# Side-chain swaps in a minibinder against a DUF523 protein

The target was a DUF523 domain-containing protein from Pseudomonadota.

Target sequence: MTRGRDGVADAVVRPRLLVSACLLGEQVRYDGRRLPVDPSIARWAAAGVVVSCCPEVAGGLPVPRPAAEIAADGAVRCRDGRNVSAPFRRGAEAALALCRRHAIRLALLQERSPSCGVSRIYDGSFSGRLVAGSGVTAALLRRHGIRVFGPHQLREVAQALQSEAG

Starting binder sequence: MKEIYKKLKAGVLFFYGGLIDDTQDFLEDLHDAGVITAAEEEALNDKYVKPLVQARFALYDKLEEKEKEAA

Predicted starting complex, target first:
């Protein structure tokens, strides 16, 4: 709608959803793979409501990179024992800063990641075993009142976006 | 010589990353559809995903060794 024709001003589109960069098809995964992009996520990105973040890359980690898992002591470690907790924390803080900058209260994050994992993460044994838990970024965003969704909750994200836009 | 080992290391991550993700995704789908229990999902993950993770590390470590020898 153009301004003045029917008295309705054009709405200013703004970011309302933080999305893990890999869910947007960006080549940011530890393994260098690109993931397919769900049509709902593509529509939200095309509508201008998405801010992309890969916390691991934002924290300074390269692509590709050795896999990391959250150890029993809470540290994030590579298989060789190297402690990568600091870049993970920096990345989580960068994601939170993006949410604050844009007044974003909703996040759609990837599962299994030691950063973005929403409800399932690897158990620190580098054996492919999954346990209930959250990644560093998911936990931080939740602590700061941001609703965090996984990739199997796209209907819930749509509902939350409709409620918030009101 | 050294560049081929770098390419193969990236290939191991790419190939096995896909196999692991696809297998775990399918096991989750079976659980979510009620075809298997949570205990069965865990058992199948140990049976089919764990060897893929082990193979990925073994091949990656071997290629890392070859790359260092070529340096």
């Amino acid at each position: 709608m153009t301004r003045g024709r029917d008295g309705v001003a054009d709405a200013v589109v703004r970011p309302r959803l933080l999305v893990s960069a890999c869910l947007l098809g960006e080549q940011v995964r530890y393994d260098g793979r690109r993931l397919p992009v769900d049509p709902s996520i593509a529509r939200w990105a095309a509508a201008g409501v998405v801010v992309s973040c890969c916390p691991e890359v934002a924290g300074g980690l390269p692509v590709p990179r050795p896999a990391a898992e959250i150890a029993a002591d809470g540290a994030v470690r590579c298989r060789d024992g190297r402690n990568v907790s600091a870049p993970f924390r920096r990345g989580a803080e960068a994601a939170l800063a993006l949410c604050r900058r844009h007044a974003i209260r909703l996040a759609l994050l990837q599962e299994r990641s030691p950063s973005c994992g929403v409800s399932r993460i690897y158990d620190g044994s580098f054996s492919g075993r999954l346990v209930a838990g959250s990644g560093v970024t998911a936990a931080l965003l939740r602590r700061h009142g941001i609703r965090v969704f996984g990739p199997h909750q796209l209907r819930e994200v749509a509902q939350a976006l409709q409620s918030e836009a009101g | 010589m050294k560049e081929i080992y770098k390419k193969l290391k990236a290939g191991v991550l790419f190939f096995y990353g896909g196999l692991i993700d696809d297998t775990q995704d399918f096991l989750e789908d079976l659980h979510d559809a009620g075809v298997i229990t949570a205990a069965e999902e865990e058992a199948l993950n140990d049976k089919y995903v764990k060897p893929l993770v082990q193979a990925r590390f073994a091949l990656y470590d071997k290629l890392e060794e070859k790359e260092k020898e070529a340096a």

All structures and outcomes described here were predicted by computation, not measured, and real binding may differ.

## Asn45 to Trp and Lys50 to Tyr

As a variant of the starting design, the mutant with Asn45 to Trp and Lys50 to Tyr was predicted to be a far weaker binder. In the binder's second helix, Asn45 had hydrogen-bonded to the backbone of target Gly128, and Lys50 had rested against target Ser127. The mutant could not be placed reliably on the target. Bulky rings may have crowded this loop, but neither swap could be blamed individually.

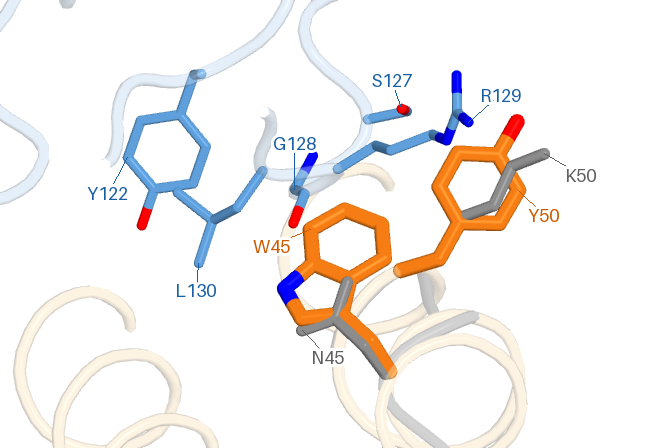
Asn45 to Trp and Lys50 to Tyr, laid onto the earlier pose near target Ser127, Gly128 and Arg129, with old side chains gray, new ones orange and target residues blue. Only one of the repeated predictions is pictured each time, with dashes for its possible hydrogen bonds; only those that persist from model to model count as bonds in the text.

## Phe14 to Met and Val49 to Phe

For predicted binding, Phe14 to Met with Val49 to Phe was strongly unfavorable. Phe14, in the binder's first helix, had packed against target Arg33, while Val49, in the second, had only grazed target Gly128. No dependable pose emerged. The larger residue at 49 may have lacked room, although the change at 14 could also have contributed.

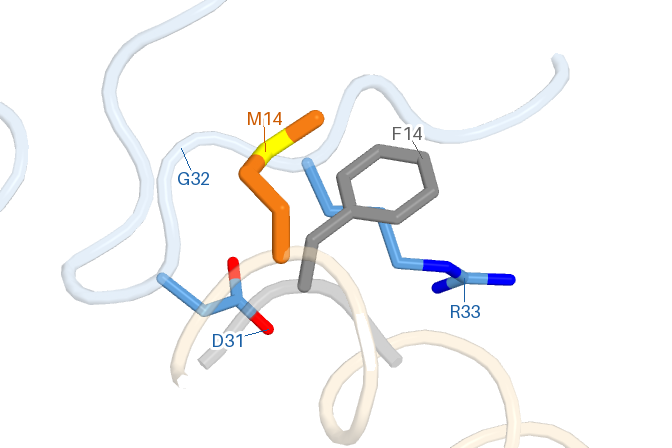
Phe14 to Met beside target Asp31, Gly32 and Arg33.

## Gln24 to Asp and Asn45 to Arg

Together, Gln24 to Asp and Asn45 to Arg were expected to leave the binder much less able to bind. Both original amides had hydrogen-bonded to the backbone of target Gly128, and Gln24, in the first helix, had also bonded to and leaned on target Tyr122. The mutant's position was too uncertain to interpret. In chemical terms, aspartate is shorter and lacks glutamine's hydrogen-bond donor, while arginine added positive charge near an arginine-rich surface.

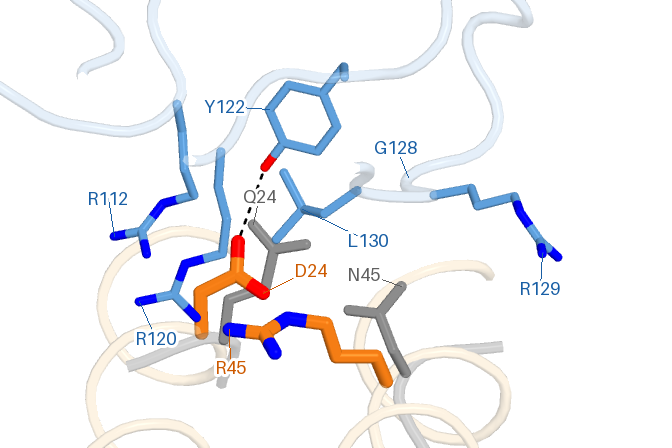
Gln24 to Asp and Asn45 to Arg near target Tyr122, Gly128 and Arg129.

## Gln24 to Glu and Val53 to Thr

Introduced into the running best, still the starting design, Gln24 to Glu and Val53 to Thr produced a predicted loss in binding. Glu24 kept the hydrogen bond to target Tyr122, touched target Leu130 and formed a salt bridge with target Arg112. However, the bond to target Gly128 disappeared, as did binder Asp21's bridge to Arg112, suggesting that the acids competed. In the second helix, Thr53 retained valine's packing on target Ser127 and also reached Gly128. The separate effects of the swaps were unknown.

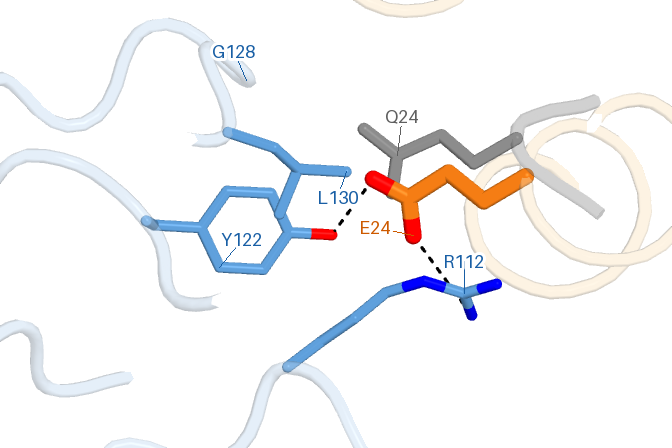
Gln24 to Glu among target Arg112, Tyr122, Gly128 and Leu130.

## Phe57 to Val

Phe57 to Val was expected to weaken the complex. From the binder's second helix, the phenylalanine ring had lain against target Arg79 and Phe126. Valine reached only Arg79, and binder Lys50 also lost touch with target Ser127. A short, branched side chain probably could not span the space that a flat ring had covered.

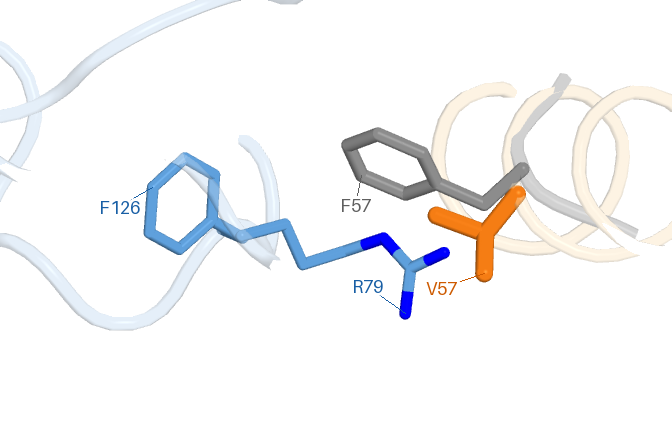
Phe57 to Val beside target Arg79 and Phe126.

## Phe14 to Ala

The model estimated that Phe14 to Ala boosted binding, and this mutant became the running best. Alanine still packed against target Arg33, so the ring had been unnecessary for that contact. In the new design, binder Asp21 also formed a salt bridge with Arg33. Removing bulk may have let the arginine settle closer to the acid.

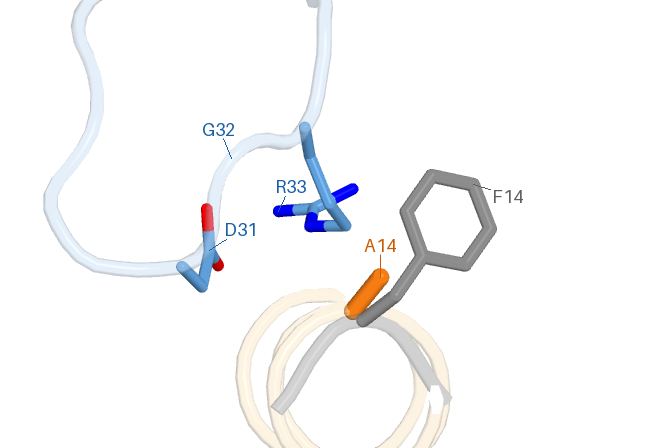
Phe14 to Ala beside target Asp31, Gly32 and Arg33.

## Asp21 to Asn

As a variant of the running best, Asp21 to Asn was a far weaker binder in the prediction. Asp21, in the first helix, had formed salt bridges with target Arg29, Arg33 and Arg112, despite the nearby negative charge of target Asp31. Asparagine merely brushed these residues, and binder Ala14 lost its contact with Arg33. Because asparagine is nearly the same size as aspartate but neutral, this comparison pointed to charge as the important property.

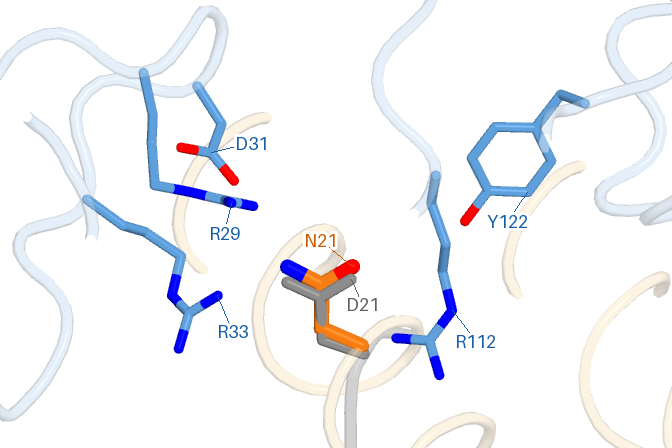
Asp21 to Asn among target Arg29, Asp31, Arg33 and Arg112.

## Asp21 to Tyr

Asp21 to Tyr was computed to be highly unfavorable for binding. Tyrosine packed against target Gln110 and Arg112, hydrogen-bonded to Gln110, and gained a backbone hydrogen bond with Arg112. The aspartate's salt bridges were gone, however. New neutral contacts apparently could not repay the loss of a negative charge within a cluster of arginines.

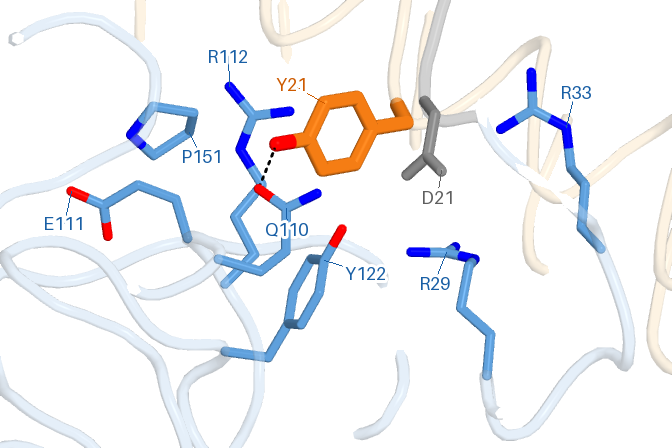
Asp21 to Tyr near target Arg29, Arg33, Gln110 and Arg112.

## Asp21 to Gly and Glu28 to Leu

The mutant combining Asp21 to Gly and Glu28 to Leu was predicted to be much less able to bind. Both first-helix acids had paired with target Arg112. Gly21 hardly reached that residue, and Leu28 rested on target His152 instead. Binder Gln24 gained packing on Arg112, while binder Ala14 lost it on target Arg33. The loss fitted the earlier results at 21, leaving the cost of the swap at 28 unresolved.

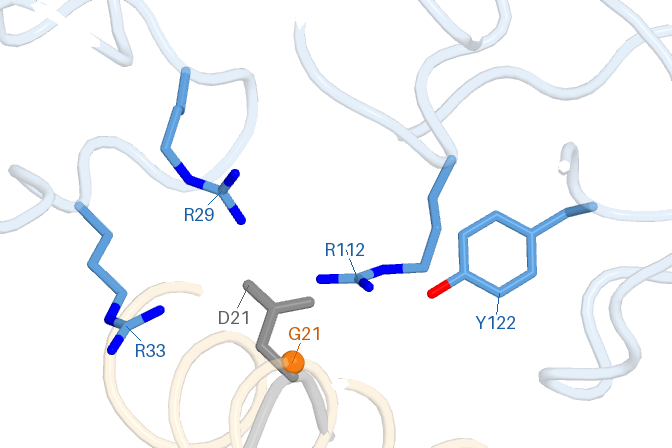
Asp21 to Gly near target Arg29, Arg33 and Arg112.

## Asp22 to Gly and Phe57 to His

Introduced into the running best, Asp22 to Gly and Phe57 to His produced a predicted gain in binding, and both were carried forward. Binder position 22, in the first helix, had no lasting target contact before or after. His57 still packed on target Arg79 and added hydrogen bonds to it and to the backbone of target Phe126. Unlike valine, histidine offered a flat ring with polar atoms. That was a plausible explanation, although an indirect effect of Gly22 could not be excluded.

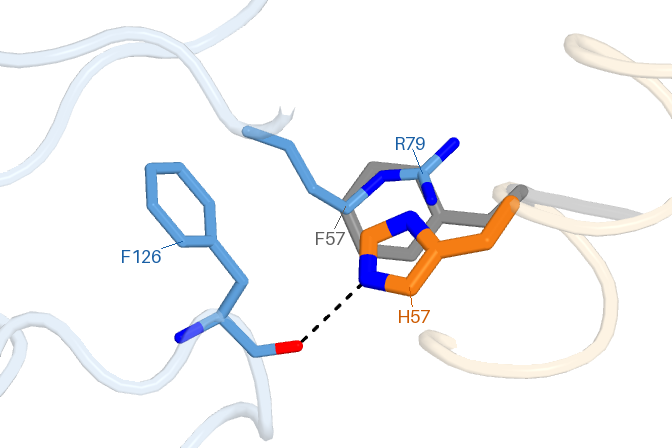
Phe57 to His beside target Arg79 and Phe126.

## Glu69 to Ala

Glu69 to Ala was expected to leave the complex about as strong as before, and it was not kept. Near the end of the binder's second helix, neither residue made steady contact with the target. This charge probably lay too far from the interface to matter.

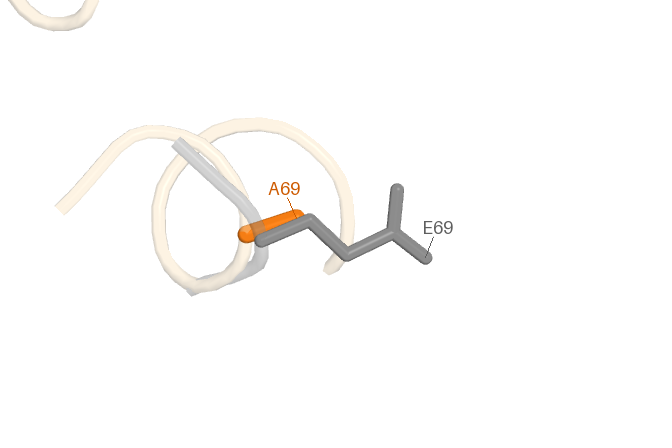
Glu69 to Ala, with no target residue near enough to draw.

## Gly11 to Glu and Glu42 to Lys

The model estimated that Gly11 to Glu with Glu42 to Lys scarcely changed binding, so the running best stood. Binder position 11, in the first helix, stayed clear of the target. In the second helix, Lys42 replaced a salt bridge to target Arg129 with a pairing of like charges, and binder Lys50 lost its contact with target Ser127. The bridge may have been dispensable, or the added acid at 11 may have offset its loss.

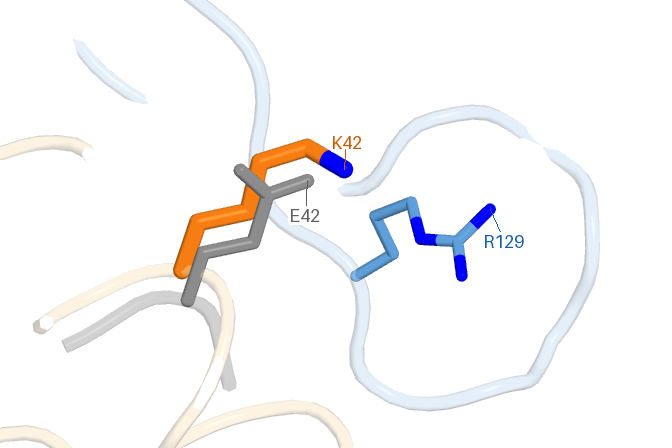
Glu42 to Lys beside target Arg129.

## Glu64 to Asn

As a variant of the running best, Glu64 to Asn was predicted to be a roughly equal binder, and it was set aside. This second-helix position had no persistent target contact with either side chain. The contrast with the asparagine at binder position 21 suggested that an acid's value depended on having positive partners within reach.

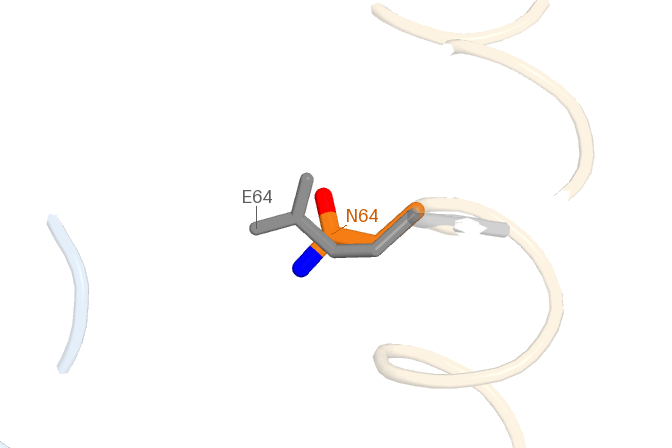
Glu64 to Asn, with no target residue near enough to draw.

## Gly17 to Pro and Glu28 to Arg

For modelled binding, Gly17 to Pro with Glu28 to Arg was very unfavorable. In the binder's first helix, Gly17 had made a backbone hydrogen bond with target Arg33; proline gave this up and packed on target Tyr30 and Asp31. Glu28 had bridged to target Arg112 and Arg120, whereas Arg28 pressed a positive charge against Arg120. Binder Asp21 gained packing on Arg112. Helix distortion by proline, charge repulsion, or both could have explained the loss.

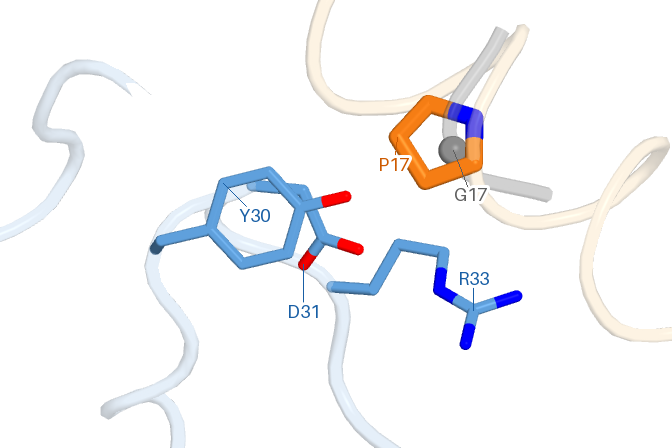
Gly17 to Pro beside target Tyr30, Asp31 and Arg33.

## Gly17 to Tyr and His57 to Leu

Gly17 to Tyr with His57 to Leu was expected to leave the binder far less able to bind. The mutant had no trustworthy pose, so its contacts could not be read. Tyrosine added bulk where the binder's backbone had approached target Arg33, and leucine could not supply histidine's hydrogen bonds to target Arg79 and Phe126. Either swap might have been responsible.

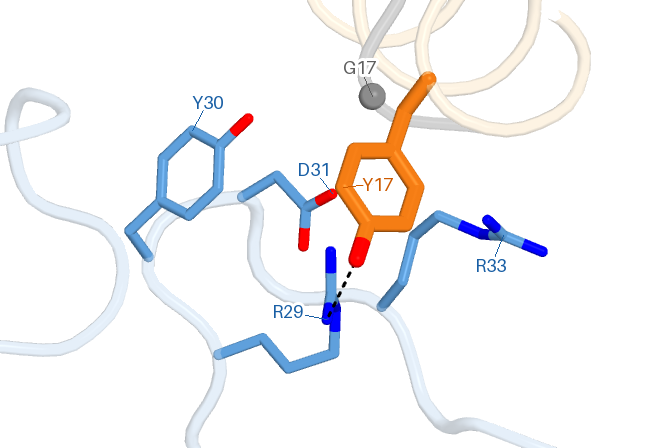
Gly17 to Tyr near target Arg29, Tyr30, Asp31 and Arg33.

## Met1 to Asn and Tyr60 to Glu

Introduced into the running best, Met1 to Asn and Tyr60 to Glu produced a computed gain in binding, and both were retained. The binder's first residue remained away from the target. In the second helix, Tyr60 had skimmed target Pro66, while Glu60 lay just within reach of target Arg79. Binder His57 lost its hydrogen bonds but gained packing on target Phe126, and binder Lys50 left target Ser127. Extra negative charge near Arg79 may have helped, but the contacts did not clearly explain the gain.

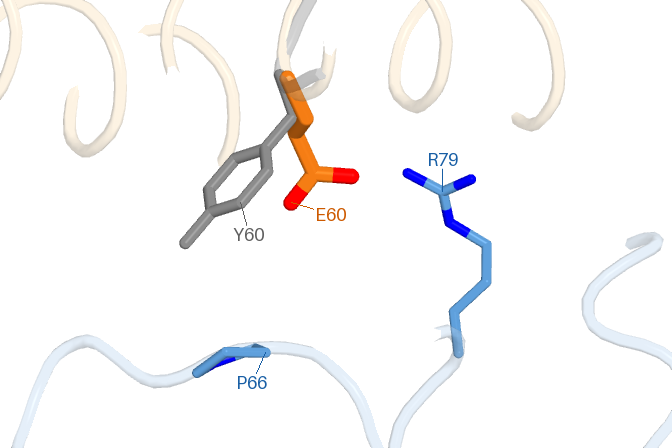
Tyr60 to Glu near target Pro66 and Arg79.

## Arg56 to Ser

Arg56 to Ser was expected to leave the strength of the complex essentially unchanged, and it was not adopted. From the binder's second helix, arginine had hydrogen-bonded to target Tyr30, whereas the short serine made no lasting contact. That bond apparently contributed little, or its loss was balanced by removing a positive charge near the target's arginines.

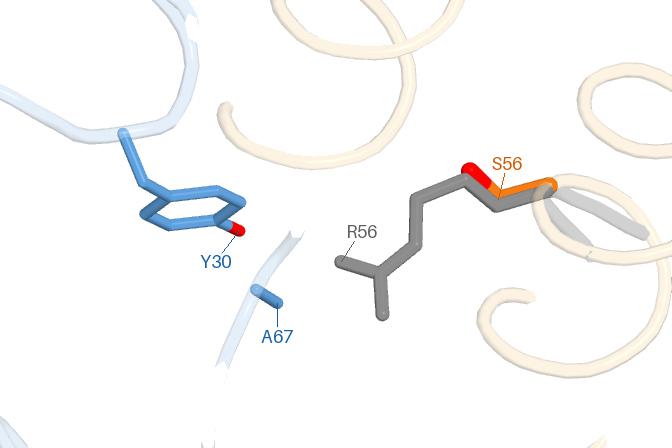
Arg56 to Ser near target Tyr30 and Ala67.

## Asp21 to Leu

The model estimated that Asp21 to Leu greatly diminished binding. The mutant found no convincing placement on the target. Leucine branches much as aspartate does, but its hydrocarbon tip cannot form salt bridges with target Arg29, Arg33 or Arg112. As with asparagine, tyrosine and glycine, the missing charge was the likely cause.

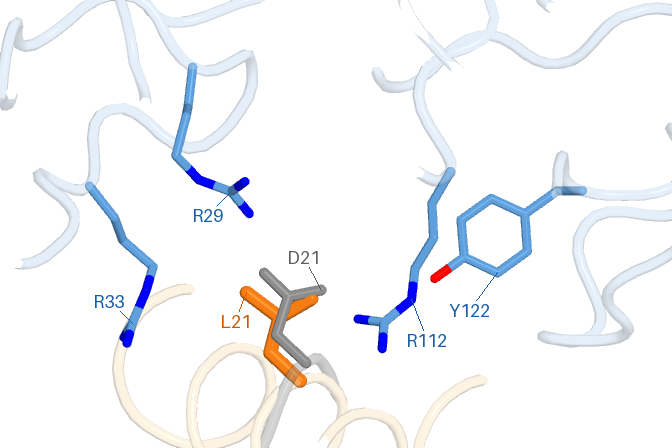
Asp21 to Leu among target Arg29, Arg33 and Arg112.

## Ala10 to Ser and Asp61 to Ala

As a variant of the running best, Ala10 to Ser with Asp61 to Ala was predicted to be a weaker binder, and neither swap was kept. In the first helix, Ser10 only brushed target Asp31 and Pro64, as alanine had. In the second, Ala61 lost the salt bridge to target Arg79, although binder His57 regained a hydrogen bond to that residue. The missing bridge was the likelier cause, but it was not tested alone.

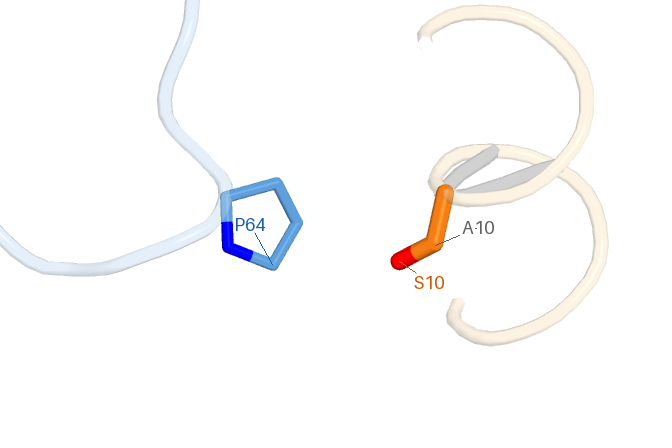
Ala10 to Ser near target Pro64.

## The overall best design

The best design carried Met1 to Asn, Phe14 to Ala, Asp22 to Gly, Phe57 to His and Tyr60 to Glu. It was predicted to bind far better than the starting design, with a confidently modelled interface.

Final binder sequence: NKEIYKKLKAGVLAFYGGLIDGTQDFLEDLHDAGVITAAEEEALNDKYVKPLVQARHALEDKLEEKEKEAA

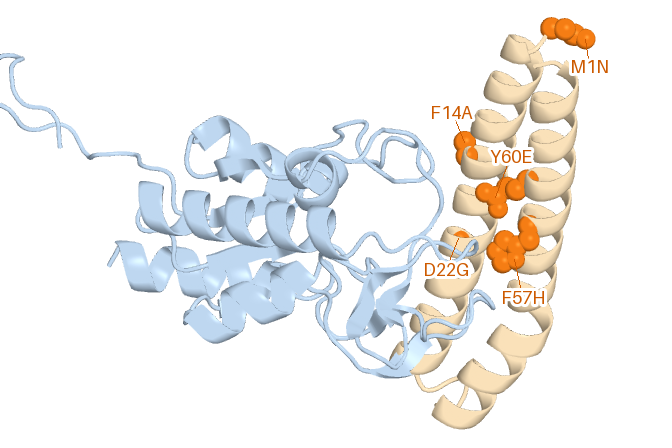
The whole final complex, with the target pale blue, the binder pale orange and the side chains that differ from the start as orange spheres.

## What this target wants from a binder

Above all, the predictions favored acids placed against the target's arginines. The clearest case was binder Asp21, which engaged target Arg29, Arg33 and Arg112; every replacement fared far worse. Binder Asp25 and Glu28 also paired with target Arg112, and binder Asp61 with target Arg79, though none was tested alone. Binder Glu42 and Asp46 paired with target Arg129, but the bridge from 42 seemed less important, as did binder Arg56's bond to target Tyr30.

Around these charges, the predictions favored a close fit. Small residues suited binder positions 14 and, less certainly, 17, beside target Arg33. Binder Leu13 packed on target Tyr30, Asp31 and Pro64, and binder Val53 on target Ser127. The neutral amides of binder Gln24 and Asn45 bonded to the backbone of target Gly128, and a flat ring at binder position 57, histidine in the best design, covered target Arg79 and Phe126.

The predictions argued most firmly against removing the charge at binder position 21, and also against valine at 57. With the caution owed to paired swaps, they disfavored proline or tyrosine at 17, an acid at 24, arginine at 28 or 45, and bulky rings at 45, 49 or 50.